Target, a carboxymuconolactone decarboxylase family protein from Roseobacteraceae: MTHSVSWIEDDTPVESFLTEEMRQEVCRDDGTLHRLYQALSPWPSAILPVHKFYQAILHAPDAPLDLHNAEFVATYVAILNHCIYARAHHGENFCATAPDRHKAEQVLAVLEQGDLQSDVLSDRQRAIALYTRKLSHTPETMTRENIDALTATGLSAAEIVHVNQITASFAYWTRMINGLGITLGDEAIGLETTTLTDIMEGQPNG

Starting design, a 76-residue minibinder: MVTFGPLTFDSREEARAALREALAAYRATPSPDWPEGSPEDREKEVDPDATPEEKAAQRAYLDRVLRELIQQLGPP

Computed backbone of the complex, before any changes:
Amino acid sequence: MTHSVSWIEDDTPVESFLTEEMRQEVCRDDGTLHRLYQALSPWPSAILPVHKFYQAILHAPDAPLDLHNAEFVATYVAILNHCIYARAHHGENFCATAPDRHKAEQVLAVLEQGDLQSDVLSDRQRAIALYTRKLSHTPETMTRENIDALTATGLSAAEIVHVNQITASFAYWTRMINGLGITLGDEAIGLETTTLTDIMEGQPNG
Amino acid sequence: MVTFGPLTFDSREEARAALREALAAYRATPSPDWPEGSPEDREKEVDPDATPEEKAAQRAYLDRVLRELIQQLGPP
């Protein structure tokens, strides 16, 4: 019995739609389509547009938030929406960009518990997390005061927009992933292509 | 051959090695949320004697390098 990447059974031959641009942007090193995008194979014209959306929001070279803080926001949305797939990838990226991995793991534990008043969080992390949680859970209750609270902690207008855009885009990603039942499989986790086994055995990043 | 913005590499393996080196340097460089950087990556810090302003600029440069490599290499 073959295990599917998602709850959707799919016989679409990847070769029938795989372009050279797709090989460069959405395939793994071994040339196979990234697991996330394999789940979209029944409607493959969606793959490149959503991939470019992902890159534009999280990985823009001129991103206002640095990568570590951008991954903080993405990971917290994954925690809030109970998305195991996104939590695994972006949680590892958050830890891999942290100078002290054990401290970063404590931050993630605090976020999992919802203990946003913990001293483990920096003032910036707390302000971002409070905004992200409210926008994720009760978007209809947002007010100007929510923006003013971020400004008061020293975030720039561009950084605030970036927090907003990462939060909204990862609401999209986590819903897509959970709605299709996409699982991790044997995919390498995170930016360094570190496997889950490598992480649990304490292999260094870099 | 894999080509990145201001960075050019002969292969994807070389580009991934560059990503790992940039990531280690990024962890080593102090930032407001991590003022001491990473002791485990100390040897990878670009310029340990730089001023705080220069270290911030180095980290911003490394952040940009990481993002360009990620965009050009694609997801892991």

The site is a largely helical surface of the target, crossed by loops. The binder's first helix lies against target Asp29, Ala96, Thr97 and Glu192, and the loop after it reaches target His68 and Pro99. Its third helix runs along the target from Gln55 to Leu67, and its C-terminal tail touches target His34 and Thr193.

All structures and binding outcomes here are computed, not measured. Substitutions are always in the binder, and each mutant is compared with the reference, the best design so far.

What would you expect Gly74 to Arg and Pro76 to Trp to do to the strength of binding? They are predicted to strengthen it, and this mutant becomes the reference. In the tail, Gly74 has no lasting contact, whereas Arg74 hydrogen-bonds to the backbone of target Ala188 and Gly190. Pro76 only rests on target Thr193, but Trp76 settles among target Leu36, Tyr54, Tyr85, His90, Phe170, Trp173 and Ile177. Such an aromatic, greasy pocket plausibly suits a large indole ring, though the two substitutions share the credit.

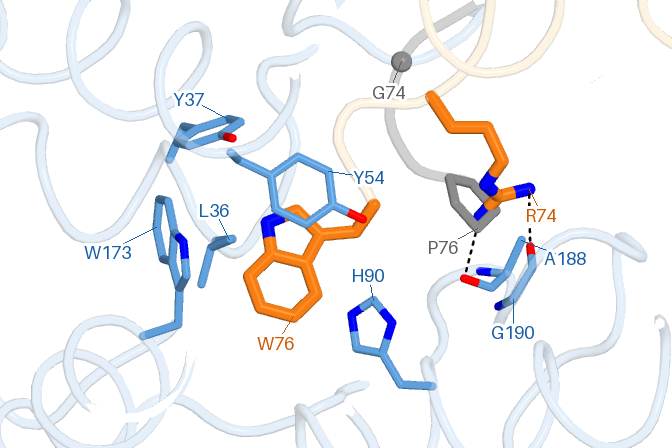
Pro76 to Trp and Gly74 to Arg near target Leu36, Tyr54, Trp173 and Gly190, with old side chains gray (laid onto the new pose), new ones orange and target residues blue. Each close-up shows one of several predicted models, with close polar atoms joined by dashes; the discussion ignores those that don't recur across predictions.

Is Pro75 to Leu harmful or helpful to the complex? Helpful, by prediction, and it is carried forward. Pro75 lies against target His34 and Tyr37, while Leu75 meets target Leu191 instead. Binder Arg74 also gains a salt bridge to target Asp29 and a hydrogen bond to the backbone of target Cys27. Removing the proline ring probably frees the tail to resettle while supplying a hydrophobic partner for the target's leucine.

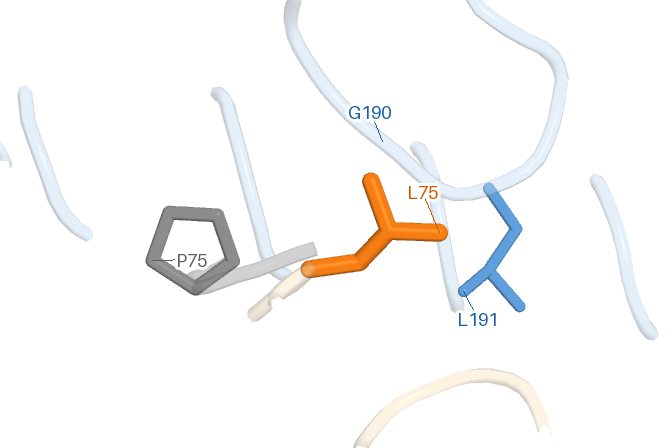
Pro75 to Leu beside target Gly190 and Leu191, with the old binder laid onto the new pose.

Could you tell me whether Leu66 to Phe improves affinity? No, predicted affinity drops, so Leu66 stays. Either side chain reaches from the third helix to target Leu67, but with Phe the neighbors change. Binder Tyr26 trades its hydrogen bonds to the backbone of target Leu67 and His68 for one to target Asp66, and binder Ile70 leaves target Leu67. The bulkier ring seems to crowd this patch.

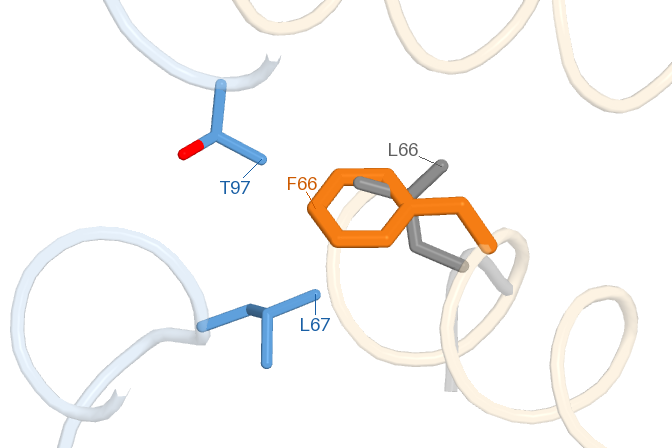
Leu66 to Phe with target Leu67 and Thr97.

Is the Tyr26 to Asp mutant worth synthesizing for tighter binding? No, it is expected to bind worse and is set aside. From the first helix, Tyr26 lies against target Thr97 and hydrogen-bonds to the backbone of target Leu67 and His68. Asp26 only grazes that threonine. It is probably too short to span the gap, and it puts a charge where a ring used to sit.

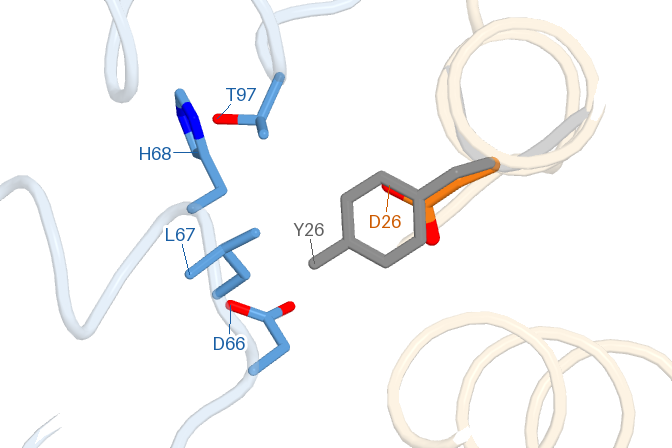
Tyr26 to Asp with target Asp66, Leu67, His68 and Thr97.

How would you expect Arg27 to Phe and Gly37 to Met to affect binding? They weaken it greatly in the model, and neither is kept. Phe27 retains the first helix's contact with target Thr97, Ala98 and Pro99, but cannot reproduce arginine's hydrogen bond to the target Ala96 backbone or its salt bridge to target Glu192. Binder Tyr26 and Trp34 also lose hydrogen bonds to target His68. Loop position 37 only brushes target Pro99 as either Gly or Met, which points toward position 27, although replacing glycine could also strain the loop.

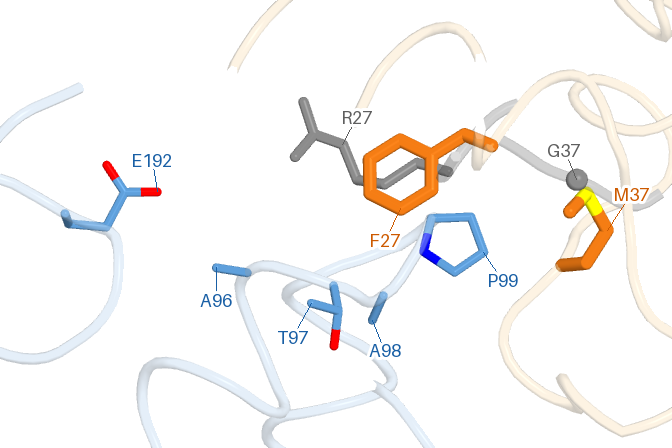
Arg27 to Phe and Gly37 to Met with target Ala96, Thr97, Pro99 and Glu192.

Do Leu23 to Trp, Tyr26 to Phe and Leu75 to Gln together harm or help the complex? They are predicted to harm it badly, and the reference stands. The binder shifts on the target. In the first helix, Trp23 leaves leucine's partners, target Leu191 and Glu192, for target Ala96, Thr97, Leu196 and Met200. Phe26, lacking a hydroxyl, loses the backbone hydrogen bonds and rests on target Asp66. Gln75 gives up target Leu191 and scarcely reaches target Glu25. The new contacts apparently fail to repay these losses, but no one substitution can be blamed.

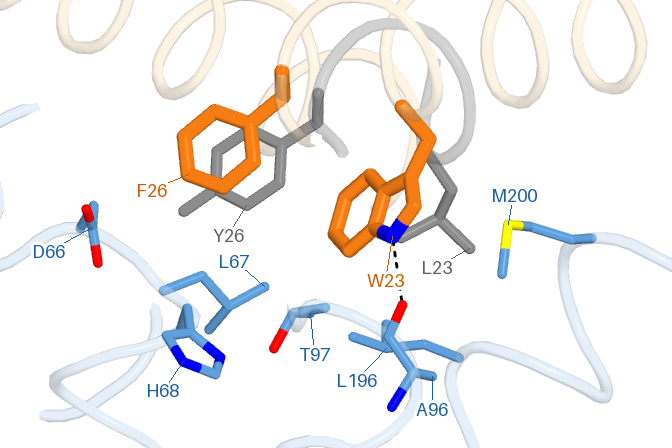
Leu23 to Trp and Tyr26 to Phe with target Asp66, Leu67, Thr97, Leu196 and Met200.

Would you say that Arg16 to Trp, Glu40 to Ala and Leu66 to Val improve affinity? No, computed affinity is about steady, and they are not adopted. Arg16, in the first helix, only skims target Leu191 and Glu192, while Trp16 lies against target Thr193. Position 40, in the second helix, has no regular partner either way. The smaller Val66 nearly loses target Leu67, and binder Ile70 lets go of it. A gain and a loss may cancel, or each may matter little.

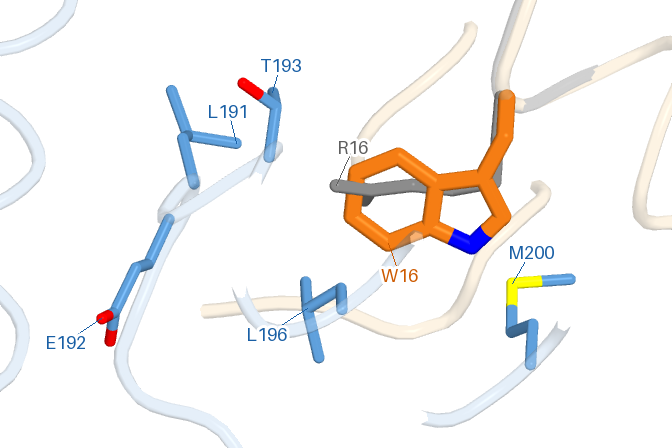
Arg16 to Trp with target Leu191, Glu192 and Thr193.

Is a mutant with Tyr26 to Lys and Ile70 to Asn worth making for tighter binding? No, it is predicted to bind far worse and is dropped. The model cannot place it reliably, so only the old contacts offer clues. Tyr26 bonds to the target backbone at Leu67 and His68, and Ile70, in the third helix, nestles against target His59, Leu67 and Leu191. A flexible charged chain and a small amide are presumably poor replacements around these leucines.

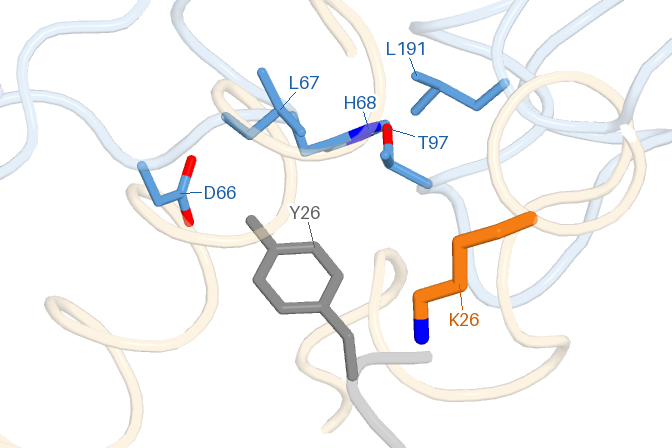
Tyr26 to Lys, laid onto the reference's pose, with target Leu67, His68 and Thr97.

What should Leu19 to Asn and Asp33 to Glu do to binding strength? The prediction is a severe weakening, so both are discarded. Again no dependable arrangement emerges. In the reference, Leu19 of the first helix touches target Leu191, while loop residue Asp33 hydrogen-bonds to target Ser122 and pairs with target Arg124. Glu preserves the charge, so losing a hydrophobic side chain is the likelier cause, though the pair is not tested separately.

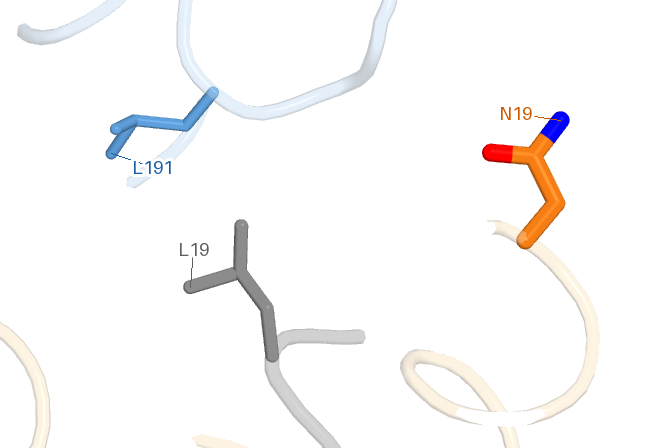
Leu19 to Asn, laid onto the reference's pose, with target Leu191.

Is Arg27 to Met helpful or harmful? Harmful, according to the calculation, so Arg27 remains. Met27 still lies along target Thr97 and Ala98, but contact with target Pro99, the hydrogen bond to target Ala96 and the salt bridge to target Glu192 all go. Binder Ser38 also loses its hydrogen bond to target Pro99. Like Phe, Met imitates arginine's greasy stem without its charged, hydrogen-bonding tip, which suggests that the tip matters.

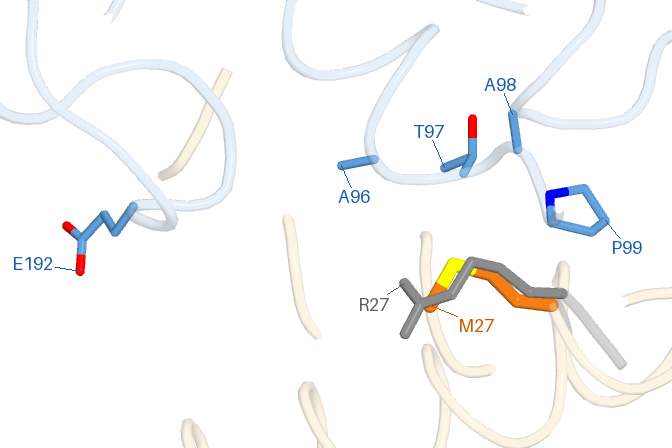
Arg27 to Met with target Ala96, Thr97, Ala98, Pro99 and Glu192.

Can you tell me whether Ser38 to Asp and Gln71 to Arg improve affinity? Yes, predicted affinity improves, making this the new reference. In the loop, Asp38 keeps serine's contact with target Pro99 but loses its hydrogen bond. In the third helix, Arg71 gives up a hydrogen bond to the target His59 backbone and only brushes target Glu25 and Gln55. These contacts do not explain the gain. It may arise elsewhere, since binder Trp76 now hydrogen-bonds to target Glu187, and binder Pro32 and Asp33 meet target Arg124 and Gln125, respectively.

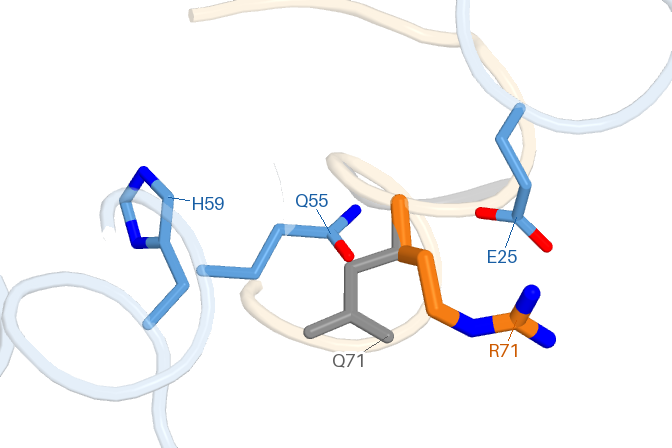
Gln71 to Arg with target Glu25, Gln55 and His59.

Would Arg67 to Ile with Leu75 to Val be worth synthesizing for a tighter complex? No, modelled binding is much worse, and the reference is unchanged. Binder Arg67 extends from the third helix to hydrogen-bond with the backbone of target Leu58 and Leu65, lying along target His59, Ala63 and Leu67. Ile67 keeps only the histidine contact. Val75 hardly reaches target Leu191, and binder Trp76 loses its bond to target Glu187. Both replacements are probably too short, and Ile has no side-chain donors for the target's carbonyls.

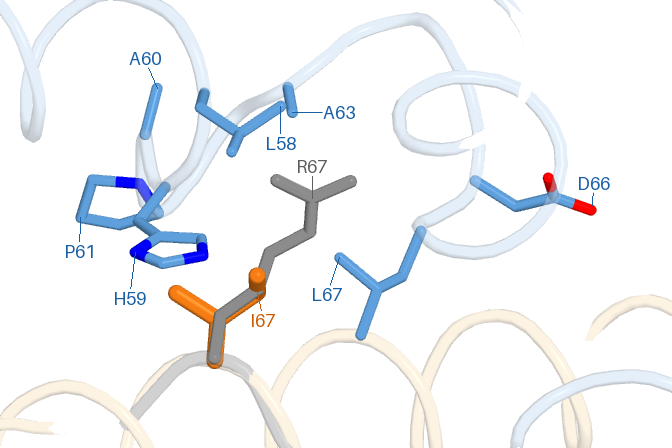
Arg67 to Ile with target Leu58, His59, Ala63 and Leu67.

What do you expect from Arg74 to Gly and Trp76 to Pro, which restore two starting residues? Predicted binding weakens, so Arg74 and Trp76 stay. Gly74 keeps a backbone hydrogen bond to target His34 but loses arginine's contacts with target Glu25, Cys27 and Asp29. Trp76 by now sits among target His34, Leu36, Tyr37, Tyr54 and His89. Pro76 touches just target His89 and Gly190, with a backbone bond to target Asn93. The result again favors the larger pair, without separating their contributions.

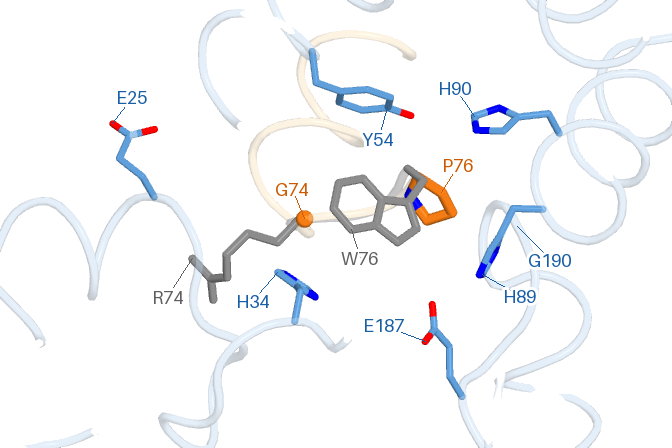
Trp76 to Pro and Arg74 to Gly with target Glu25, His34, Tyr54, His89 and Glu187.

Does Leu23 to Gln help or harm the complex? It is computed to harm it, and Leu23 is retained. Leu23 lies against target Leu191 and Glu192, whereas Gln23 keeps only the leucine contact, and binder Ile70 slips off target Leu67. A polar amide probably fits less well at this hydrophobic junction between the binder's first helix and the target.

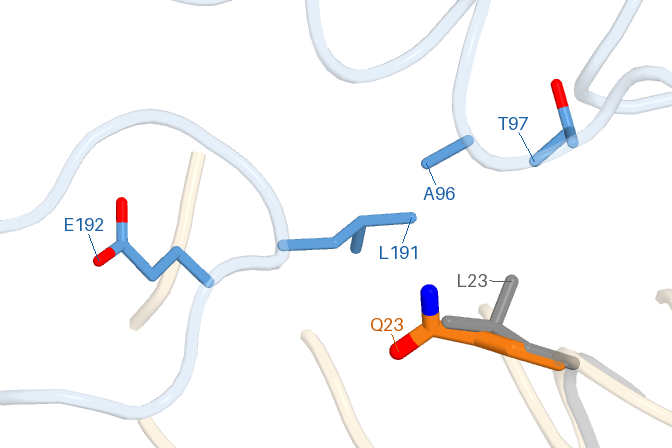
Leu23 to Gln with target Thr97, Leu191 and Glu192.

Could you say whether Thr8 to Asp, Glu45 to Tyr and Gln58 to Asn improve affinity? Yes, affinity is predicted to rise, and all three are carried forward. They lie in the N-terminal loop, second helix and third helix, respectively, and none holds a contact with the target before or after. Binder Pro32 even loses target Arg124. The contacts offer no explanation, though an effect on the binder's own fold is possible.

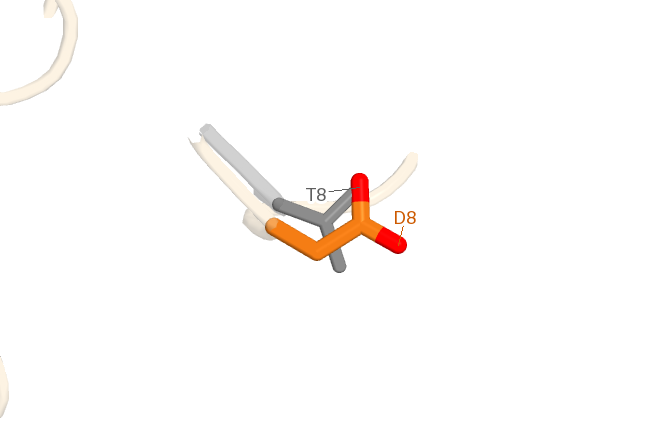
Thr8 to Asp, with no target residue near enough to draw.

Is the mutant with Thr3 to Asp, Ala15 to Gln and Thr29 to Tyr worth making for tighter binding? Likely so, since it is predicted to bind better, and it becomes the reference. Positions 3 and 29 are in loops and position 15 is in the first helix. None engages the target consistently in either form, so any benefit is presumably indirect and cannot be assigned to one of them.

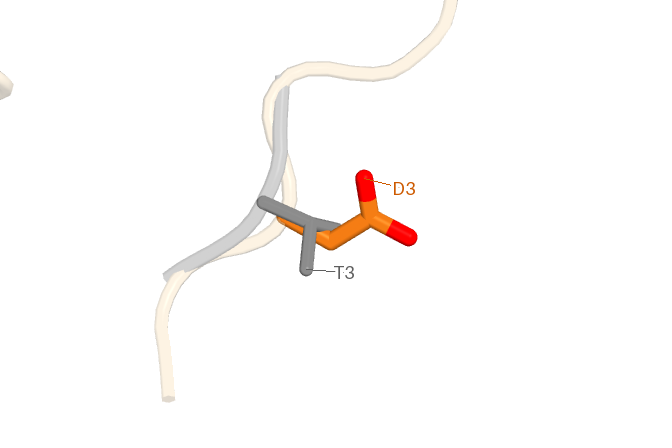
Thr3 to Asp, with no target residue within the view.

What, if anything, would Arg20 to Met and Pro32 to Lys do to binding? Next to nothing, by prediction, so they are left out. Met20, in the first helix, reaches target Glu192 where Arg20 has no stable partner. Loop position 32 only skims target Arg124 either way, though binder Asp33 gains a salt bridge to it. These additions may be too exposed to matter much.

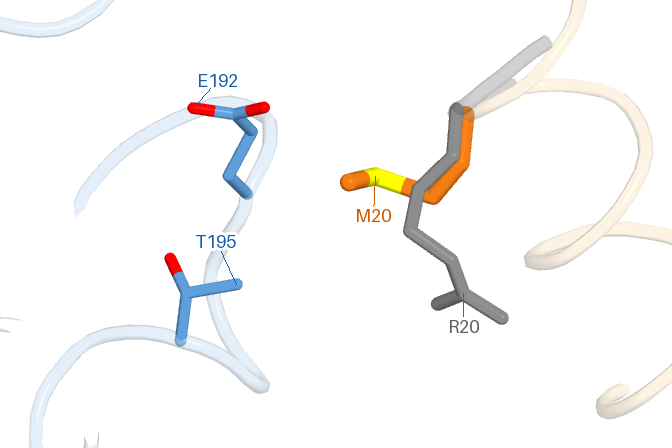
Arg20 to Met with target Glu192 and Thr195.

Are Leu23 to Pro and Asp63 to Asn harmful or helpful? Very harmful in the prediction, and neither is kept. The mutant finds no convincing position on the target. In the reference, Leu23 touches target Thr97, Leu191 and Glu192, while Asp63, in the third helix, lies against target Asp66 and Leu67 and hydrogen-bonds to the latter's backbone. Proline probably disrupts the first helix as well as removing leucine's contacts, but Asn63 may contribute by donating where Asp accepts.

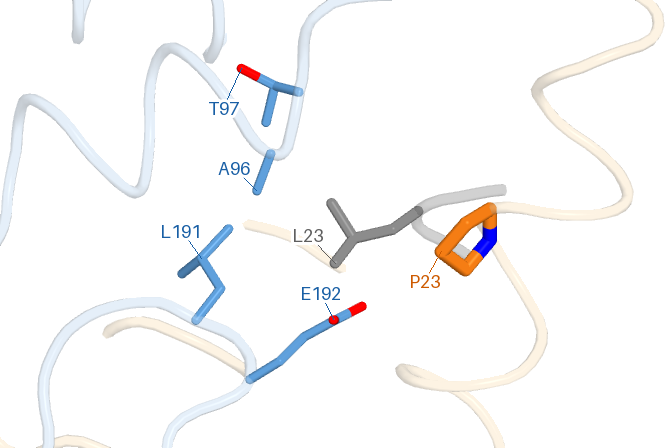
Leu23 to Pro, laid onto the reference's pose, with target Thr97, Leu191 and Glu192.

The best design overall is the reference that gained Asp3, Gln15 and Tyr29. It also carries Asp8, Asp38, Tyr45, Asn58, Arg71, Arg74, Leu75 and Trp76. It is predicted to bind far better than the starting design, with a confidently modelled interface.

Its sequence: MVDFGPLDFDSREEQRAALREALAAYRAYPSPDWPEGDPEDREKYVDPDATPEEKAANRAYLDRVLRELIRQLRLW

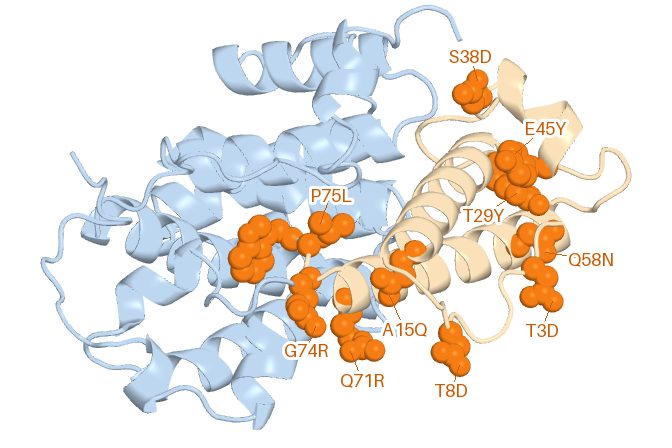
The final complex, with the target pale blue, the binder pale orange and side chains that differ from the start as orange spheres.

Against this target, the predictions favor aliphatic side chains at binder positions 19, 23, 66, 70 and 75, covering target Leu67 and Leu191. They favor Tyr26, Arg27 and Arg67, whose long side chains lie along the surface and end in hydrogen bonds to the target's backbone. In the tail, they favor Arg74 together with Trp76, whose ring sits by target Leu36, Tyr37 and Tyr54. Binder Trp34, Arg12, Arg59 and Asp63 also hold contacts, although the first three are never varied and the last never alone.

The predictions disfavor polar residues in the hydrophobic patch, Phe at 66, Asp at 26 and purely nonpolar replacements for the backbone-binding arginines. Proline within the first helix also looks best avoided. Extra contacts at the rim bring no clear predicted gain, while positions away from the target are worth exploring, even though their benefit goes unexplained.